# Reshaping a nanobody's interface with a TrmH family RNA methyltransferase

The target is a TrmH family RNA methyltransferase from the Terrabacteria group: MQNNIINITSTSNETIKYFISLNDKKTRMNAKRFIVEGYHLVNEASKTNLLEAIISTDEKELKKINNVKRYLVNDAIINKIATTKNPQNILGIVKMLDHNITNLLPIIKGNKTKLIMLDDVNDPGNLGTIIRTAAGLGYDGIIMSPNTVDLYNEKVIRSTQGVMFKIPIIKANLQEIIKLLKKEKVFCIGTALTNAKDVKHITKKDKFAICLGNEAKGISKEVLDNMDENVKIAMKNDVESLNVSIAAGIIMYEMME

The starting binder is a nanobody (VHH): EVQLVESGGGVVQPGRSLRLSCAASGFSVDQLFMHWVRQAPGKGLEWIGNIGIFGDTYYNPSLKSLVTISRDDSTNTLYLQMNSLRAEDTAIYYCARSGNADLDEDILRSLDYWGKGTLVTVSS

Modelled complex:
Amino acid sequence: MQNNIINITSTSNETIKYFISLNDKKTRMNAKRFIVEGYHLVNEASKTNLLEAIISTDEKELKKINNVKRYLVNDAIINKIATTKNPQNILGIVKMLDHNITNLLPIIKGNKTKLIMLDDVNDPGNLGTIIRTAAGLGYDGIIMSPNTVDLYNEKVIRSTQGVMFKIPIIKANLQEIIKLLKKEKVFCIGTALTNAKDVKHITKKDKFAICLGNEAKGISKEVLDNMDENVKIAMKNDVESLNVSIAAGIIMYEMME
Amino acid sequence: EVQLVESGGGVVQPGRSLRLSCAASGFSVDQLFMHWVRQAPGKGLEWIGNIGIFGDTYYNPSLKSLVTISRDDSTNTLYLQMNSLRAEDTAIYYCARSGNADLDEDILRSLDYWGKGTLVTVSS
Repeated sequence: MQNNIINITSTSNETIKYFISLNDKKTRMNAKRFIVEGYHLVNEASKTNLLEAIISTDEKELKKINNVKRYLVNDAIINKIATTKNPQNILGIVKMLDHNITNLLPIIKGNKTKLIMLDDVNDPGNLGTIIRTAAGLGYDGIIMSPNTVDLYNEKVIRSTQGVMFKIPIIKANLQEIIKLLKKEKVFCIGTALTNAKDVKHITKKDKFAICLGNEAKGISKEVLDNMDENVKIAMKNDVESLNVSIAAGIIMYEMME
Repeated sequence: EVQLVESGGGVVQPGRSLRLSCAASGFSVDQLFMHWVRQAPGKGLEWIGNIGIFGDTYYNPSLKSLVTISRDDSTNTLYLQMNSLRAEDTAIYYCARSGNADLDEDILRSLDYWGKGTLVTVSS
């Protein structure tokens, strides 16, 4: 009896209005829940204990996932909840990730540590790409400044391609975290265009954290002043800089061995 | 089959507290918004409040300080706690479930399954 499939036909239904309301940032933060769109993201969420509901026009898809709330709806309801123009016929309601630093403490205190710090990364596509790249290269976690773009923005979620569930993502004051990292012998590396060493010439470390900054302003002075060393990618043809997500990928790869 | 059965009503003295129960069957109480509604003698239906699928509660502002809605998912039961009862709280109390069809703007018209109600009489 529990977790039966509920059929809802009205976009005015209170449960549907609640799902729609999660498109609002304030509502998401109060509820501690967010929406994932499409079969891939729902499937990735279903591999965690965070998926709480699925909404679909296709009863067969609802039957594939158990122990969640399941809602059979029509196309009009899907279109009201989804933010994409040609949404797939499935949505998920997911609990927000645990962003507490305690999820990284064993890594920080251990023998090997590979972390990414993000200072005011503003573009959803850049944030999502950096997360995806860090996870793909085997980095242990990501630490976002409070002013970095909302992880639960729908464009960020799509840009991670479901990888957001596979790597610890922490939200914290970077100045405070850098003090902890240095205490635990994690080498803090800033990225800067000036007063910086070519990344190819940096000594590889077993424990390090790479800080990426705002697309226009770079890393804030307060954070940059606390780095152990700064790196850059050497450029030719008077090119001033790369997109931050591309630069992140190059630097992350160079630091791997 | 969907069923809602209220219980816990009766005669109670002013100033006392009372907890009403609503046993649900045919669905889980956490799958849809669940509501409490009352009807005093000679009066229309008055919405008391609801509880959402993840446990958030919303109340009629005029009753907010006097009532608490909760549920127990393991027993599939909805509760209404009422405190500092007054004579004007004498009413039949209903639990109801939000509907799944096209809605009127009125919350009460959007409710598709209702219990039979339980009478609460506040009398000295």

The site centers on the target's N-terminal strand (I6 to I8), the following loop (T9 to N13) and a helix carrying E14, T15, Y18 and F19. The binder's CDR1 spans strand and helix, CDR2 lies between the helix and target K69, and CDR3 follows the loop. Numbering is sequential along each chain and follows no antibody scheme.

All structures and outcomes here are computed predictions, and none has been measured. Each variant is built on, and compared with, the best design so far, called the template.

## CDR1 and CDR3 along the strand and helix

In silico, the L32H variant's affinity declines relative to the template, which is the starting design. Binder L32 rests against target I6, whereas histidine only grazes it, and binder Q31, I53 and N100 lose contacts too. A polar ring seems a poor match for this hydrophobic patch.

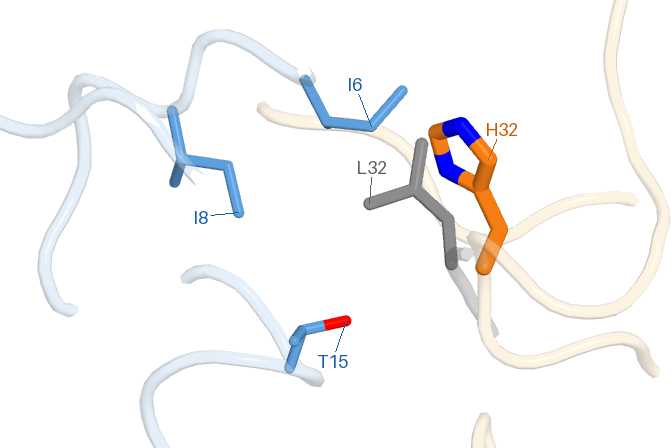
L32H beside target I6, I8 and T15, with the old side chain gray, the new one orange and target residues blue. Only one of the repeated predictions is pictured each time, with dashes for its possible hydrogen bonds; the discussion ignores those that don't recur across predictions.

Q31S with G99T is predicted to be a large impairment. In the template, binder Q31 lies against target I6 and hydrogen-bonds to the N4 backbone, while the backbone of binder G99 bonds to target N13. The variant cannot be placed reliably. Serine may be too short and threonine too bulky, but their effects cannot be separated.

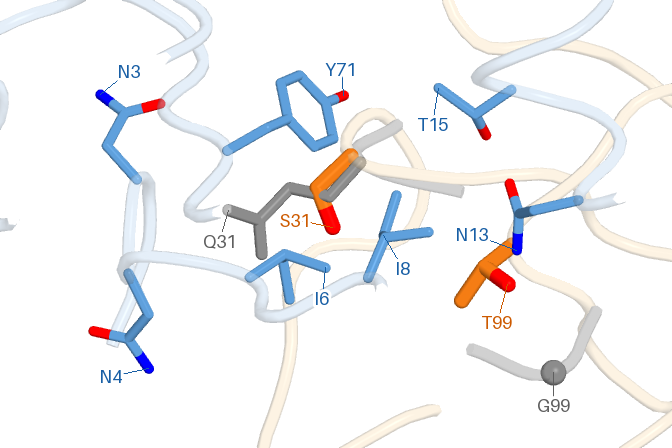
Q31S and G99T laid onto the template's pose, near target N4, I6, N13 and Y71.

F33Y with N100H is expected to strongly disfavor complex formation. Binder F33 sits against target E14, T15 and Y18, and binder N100 touches target I8 and hydrogen-bonds to N7 and T9. No dependable pose emerges to show whether the added hydroxyl or the histidine ring is responsible.

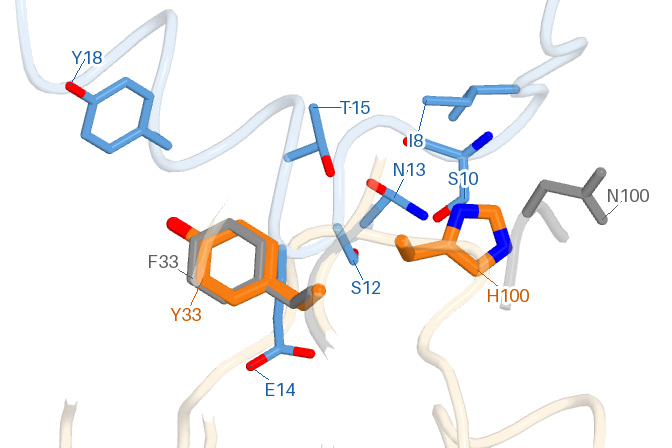
F33Y and N100H laid onto the template's pose, near target I8, E14, T15 and Y18.

With F33H and G99T, the binder is predicted to rank far below the template. Its position on the target is again uncertain. Histidine would offer the helix a smaller, more polar ring, although G99T, shared with an earlier failure, could be enough by itself.

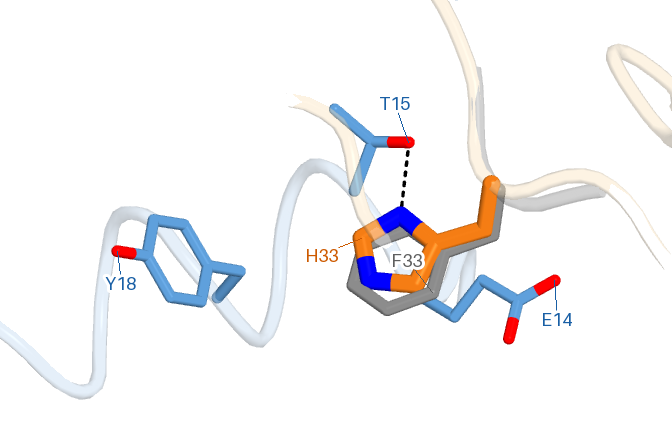
F33H beside target E14, T15 and Y18.

The H35K variant's computed affinity is on par with the template's. In CDR1, H35 hydrogen-bonds to target E14, and lysine turns this into a salt bridge. The cost of desolvating and ordering a flexible, charged side chain may cancel the benefit, and the template keeps histidine.

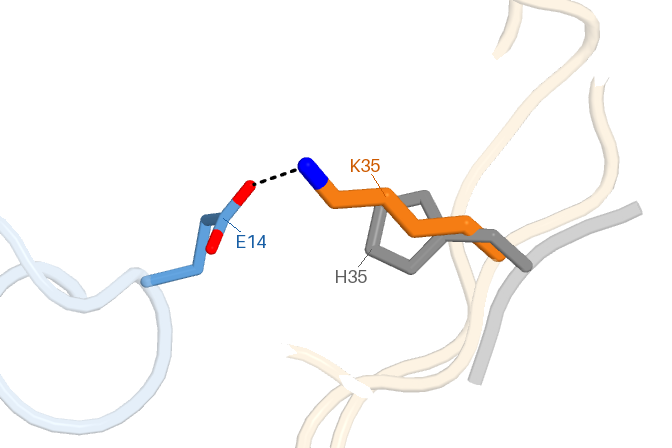
H35K beside target E14.

For G26F with G99H, the prediction is a severe impairment. Binder G26 only skims target N4, while binder G99 holds its backbone against target N13. Both glycines become rings, and no convincing complex results. Crowding at position 99 is plausible, but G26F may contribute.

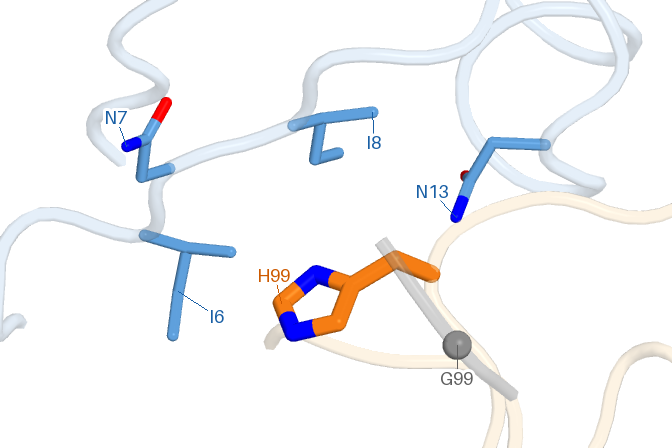
G99H laid onto the template's pose, near target I6, N7, I8 and N13.

F33Y with N100I is modelled as strongly disfavoring the complex, leaving no trustworthy pose. Isoleucine cannot reproduce the side-chain hydrogen bond from binder N100 to the target N7 backbone. Tyrosine's hydroxyl may also fit poorly against the helix, which would account for both F33Y variants.

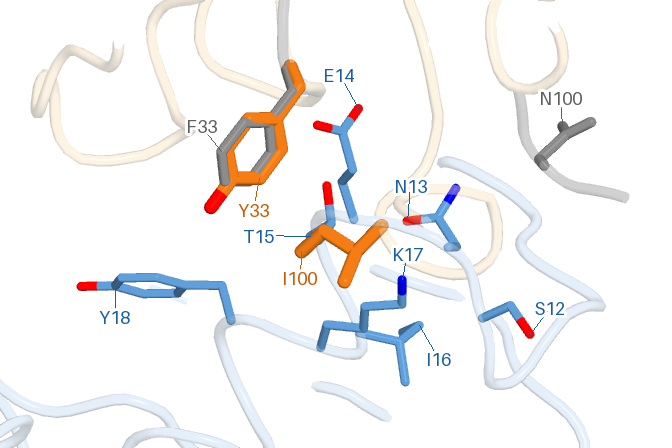
F33Y and N100I laid onto the template's pose, near target N13, E14, T15 and Y18.

## CDR3 beside the target loop

With A101V, the binder is predicted to rank above the template. Alanine and valine both merely brush the target loop, so direct contact explains little. Elsewhere, binder D102 gains a hydrogen bond to target S10 and binder L32 reaches target I8, suggesting that the branched valine adjusts how the loops sit. A101V joins the template.

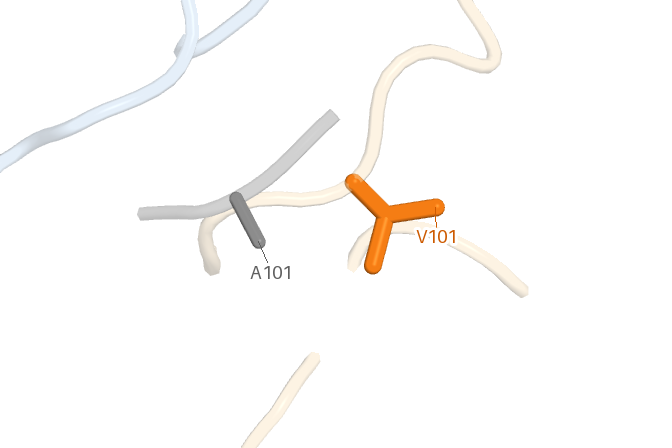
A101V, with the old binder laid onto the new pose and no target residue near enough to draw.

In silico, affinity improves over the template when L103D and S110R come together. Neither old side chain has a lasting target contact in this template. Binder R110 now forms a salt bridge with target E14 and hydrogen-bonds to the S12 backbone, while the backbone of binder D103 also bonds to S12.

Target E14 changes partners, giving up hydrogen bonds from binder H35 and N50 and gaining one from S98. The new contacts apparently outweigh those losses and the arginine's closeness to the positive target K17. Both replacements are carried forward, with the credit undivided.

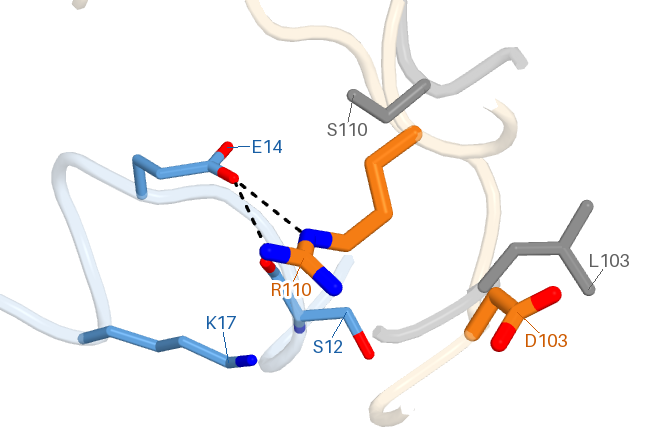
L103D and S110R with target S12, E14 and K17.

## The N-terminal edge and the hydrophobic patches

S28T is a probable wash in predicted binding. In CDR1, serine lightly touches target M1, Q2 and N3, and threonine, with its extra methyl group, settles against M1. Contact with a presumably mobile chain end may be worth little, and S28 stays.

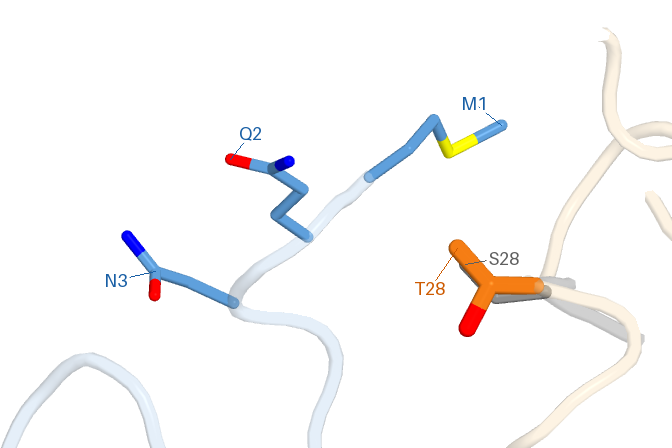
S28T beside target M1, Q2 and N3.

I53E is expected to disfavor complex formation severely. In CDR2, I53 nestles among target T15, F19 and K69, whereas the glutamate variant finds no reliable placement. Although the lysine might look like a salt-bridge partner, burying a charge beside F19 probably costs too much.

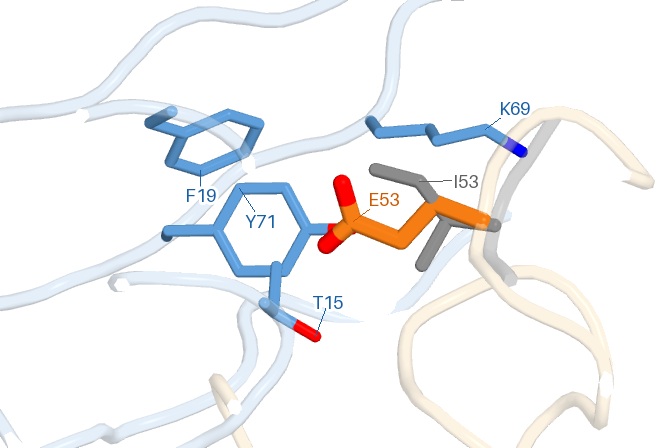
I53E laid onto the template's pose, near target T15, F19, K69 and Y71.

With L32I and G99A, the modelled binder ranks far below the template. Binder L32 contacts target I6 and I8, but isoleucine leaves both and only grazes T15. Binder A99 keeps the backbone bond to target N13. The lost strand contacts point to side-chain shape at position 32, though strain from replacing glycine remains possible.

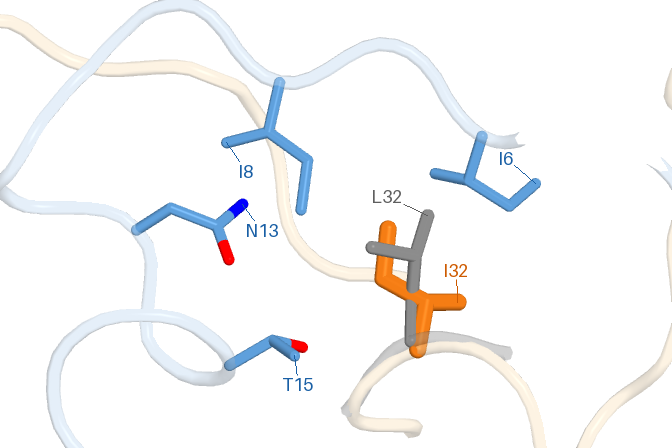
L32I among target I6, I8, N13 and T15.

The I53Q variant's computed affinity falls far below the template's, again without a dependable pose. Glutamine is neutral, so charge alone cannot explain the failures here. More likely, the patch formed by target T15, F19 and the aliphatic stem of K69 needs a hydrophobic partner.

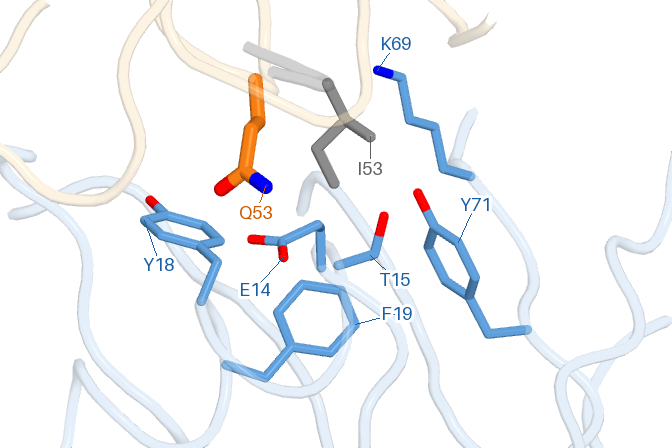
I53Q near target T15, Y18, F19 and K69.

## Around the start of the helix

S98D with N100T is a predicted improvement. Binder S98 hydrogen-bonds to target E14, whereas aspartate bonds to N13 and the E14 backbone. Backbone NH groups exposed at the start of a helix suit a carboxylate, which may offset the nearby negative charge of E14.

Binder T100 keeps the contact with target I8 and pairs its backbone with those of T9 and S10. Binder D103 also gains a hydrogen bond to target S10, while binder D104 loses one to S12. Both replacements enter the template, though this variant cannot apportion the gain.

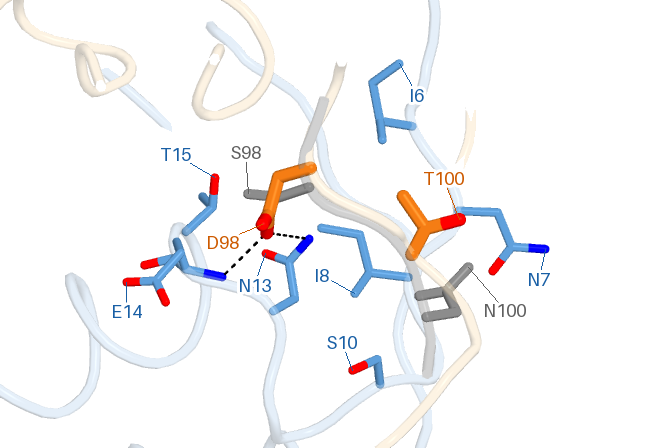
S98D and N100T with target I8, S10, N13 and E14.

D98L with D102N is predicted to weigh heavily against complex formation. Leucine still touches target E14 but cannot make aspartate's hydrogen bonds, and binder D103 loses a bond to target T11. Binder N102 retains the backbone bond to target S10, so position 98 is the likelier cause.

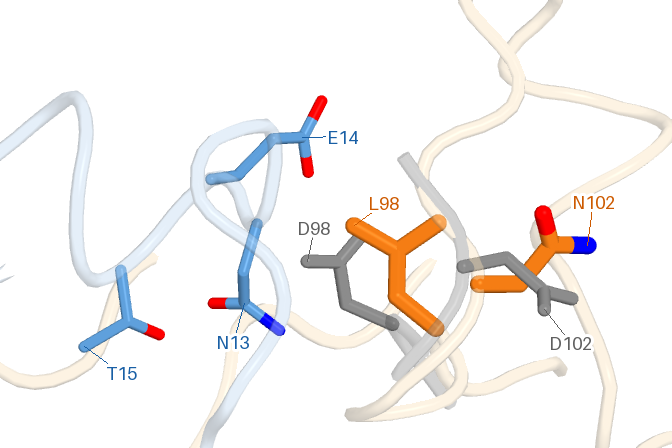
D98L and D102N, shown with target N13, E14 and T15.

With D98Q alone, the binder is expected to rank far below the template. Glutamine also stays against target E14 without bonding to its backbone or to N13, and binder D103 again lets go of target T11. Polarity seems insufficient: aspartate's short reach, its charge or both appear to matter.

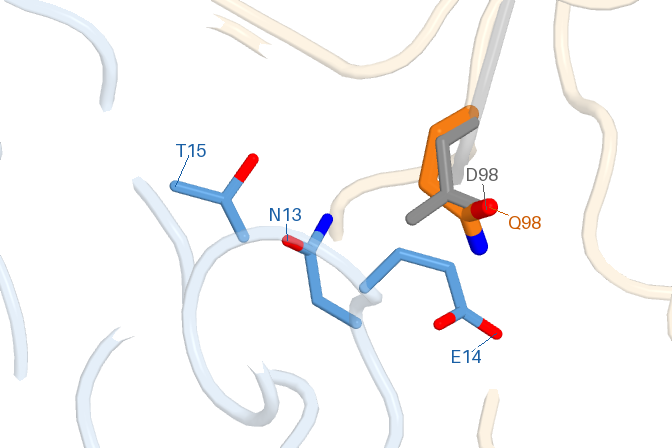
D98Q beside target N13, E14 and T15.

In silico, F33P with V101D lowers affinity sharply relative to the template. Where binder F33 covers target E14, T15 and Y18, proline scarcely reaches T15, and binder D98 loses its hydrogen bonds at the helix start. Binder position 101 stays peripheral, so losing the aromatic ring is the more plausible cause, although the added charge is not excluded.

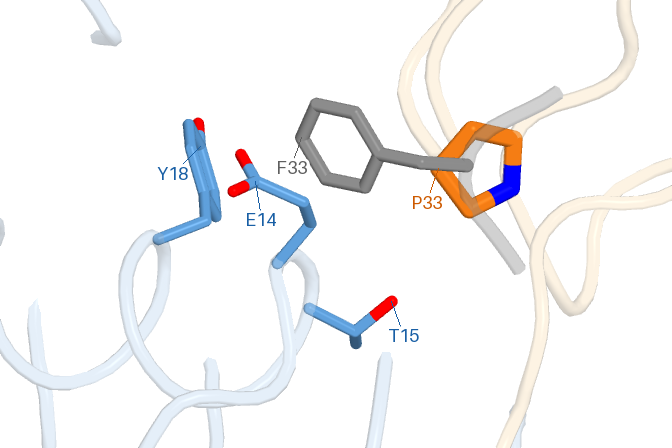
F33P beside target E14, T15 and Y18.

## The whole interface

The best design carries S98D, N100T, A101V, L103D and S110R, and is predicted to bind far better than the starting nanobody, with a confidently modelled interface: EVQLVESGGGVVQPGRSLRLSCAASGFSVDQLFMHWVRQAPGKGLEWIGNIGIFGDTYYNPSLKSLVTISRDDSTNTLYLQMNSLRAEDTAIYYCARDGTVDDDEDILRRLDYWGKGTLVTVSS

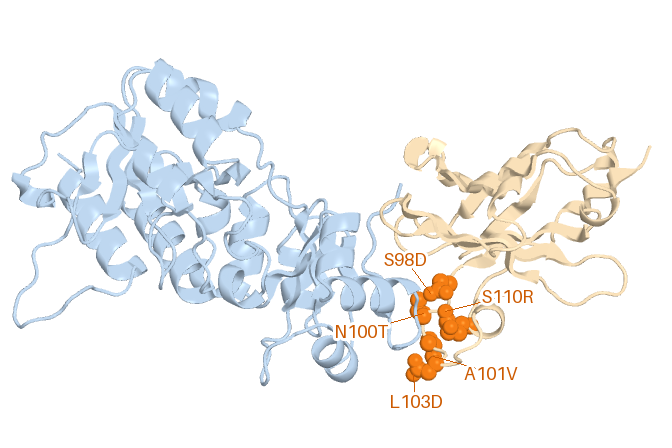
The final complex, with the target pale blue, the binder pale orange and side chains that differ from the start as orange spheres.

The predictions favor a binder that covers the target's strand and helix with hydrophobic side chains: leucine at 32 against target I6 and I8, and isoleucine at 53 against T15 and F19. Phenylalanine at 33 also looks worth keeping, though it is only ever replaced alongside another residue. Binder D30, Q31 and F54 extend the interface toward target K69 and Y71, but their individual contributions are untested.

Along the target loop, the predictions favor a CDR3 rich in hydrogen bonds. Aspartate at 98 meets the helix start, threonine at 100 pairs backbone with backbone, aspartate at 103 engages target S10 to S12, and arginine at 110 reaches target E14. Valine at 101 seems to help indirectly.

They argue against polar side chains at binder positions 32 and 53, and against leucine or glutamine at 98. Glycine is the safest choice at 99, since every paired variant that enlarges it fares far worse. An extra contact with the target's N-terminus, or a salt bridge from binder position 35, brings no clear predicted gain.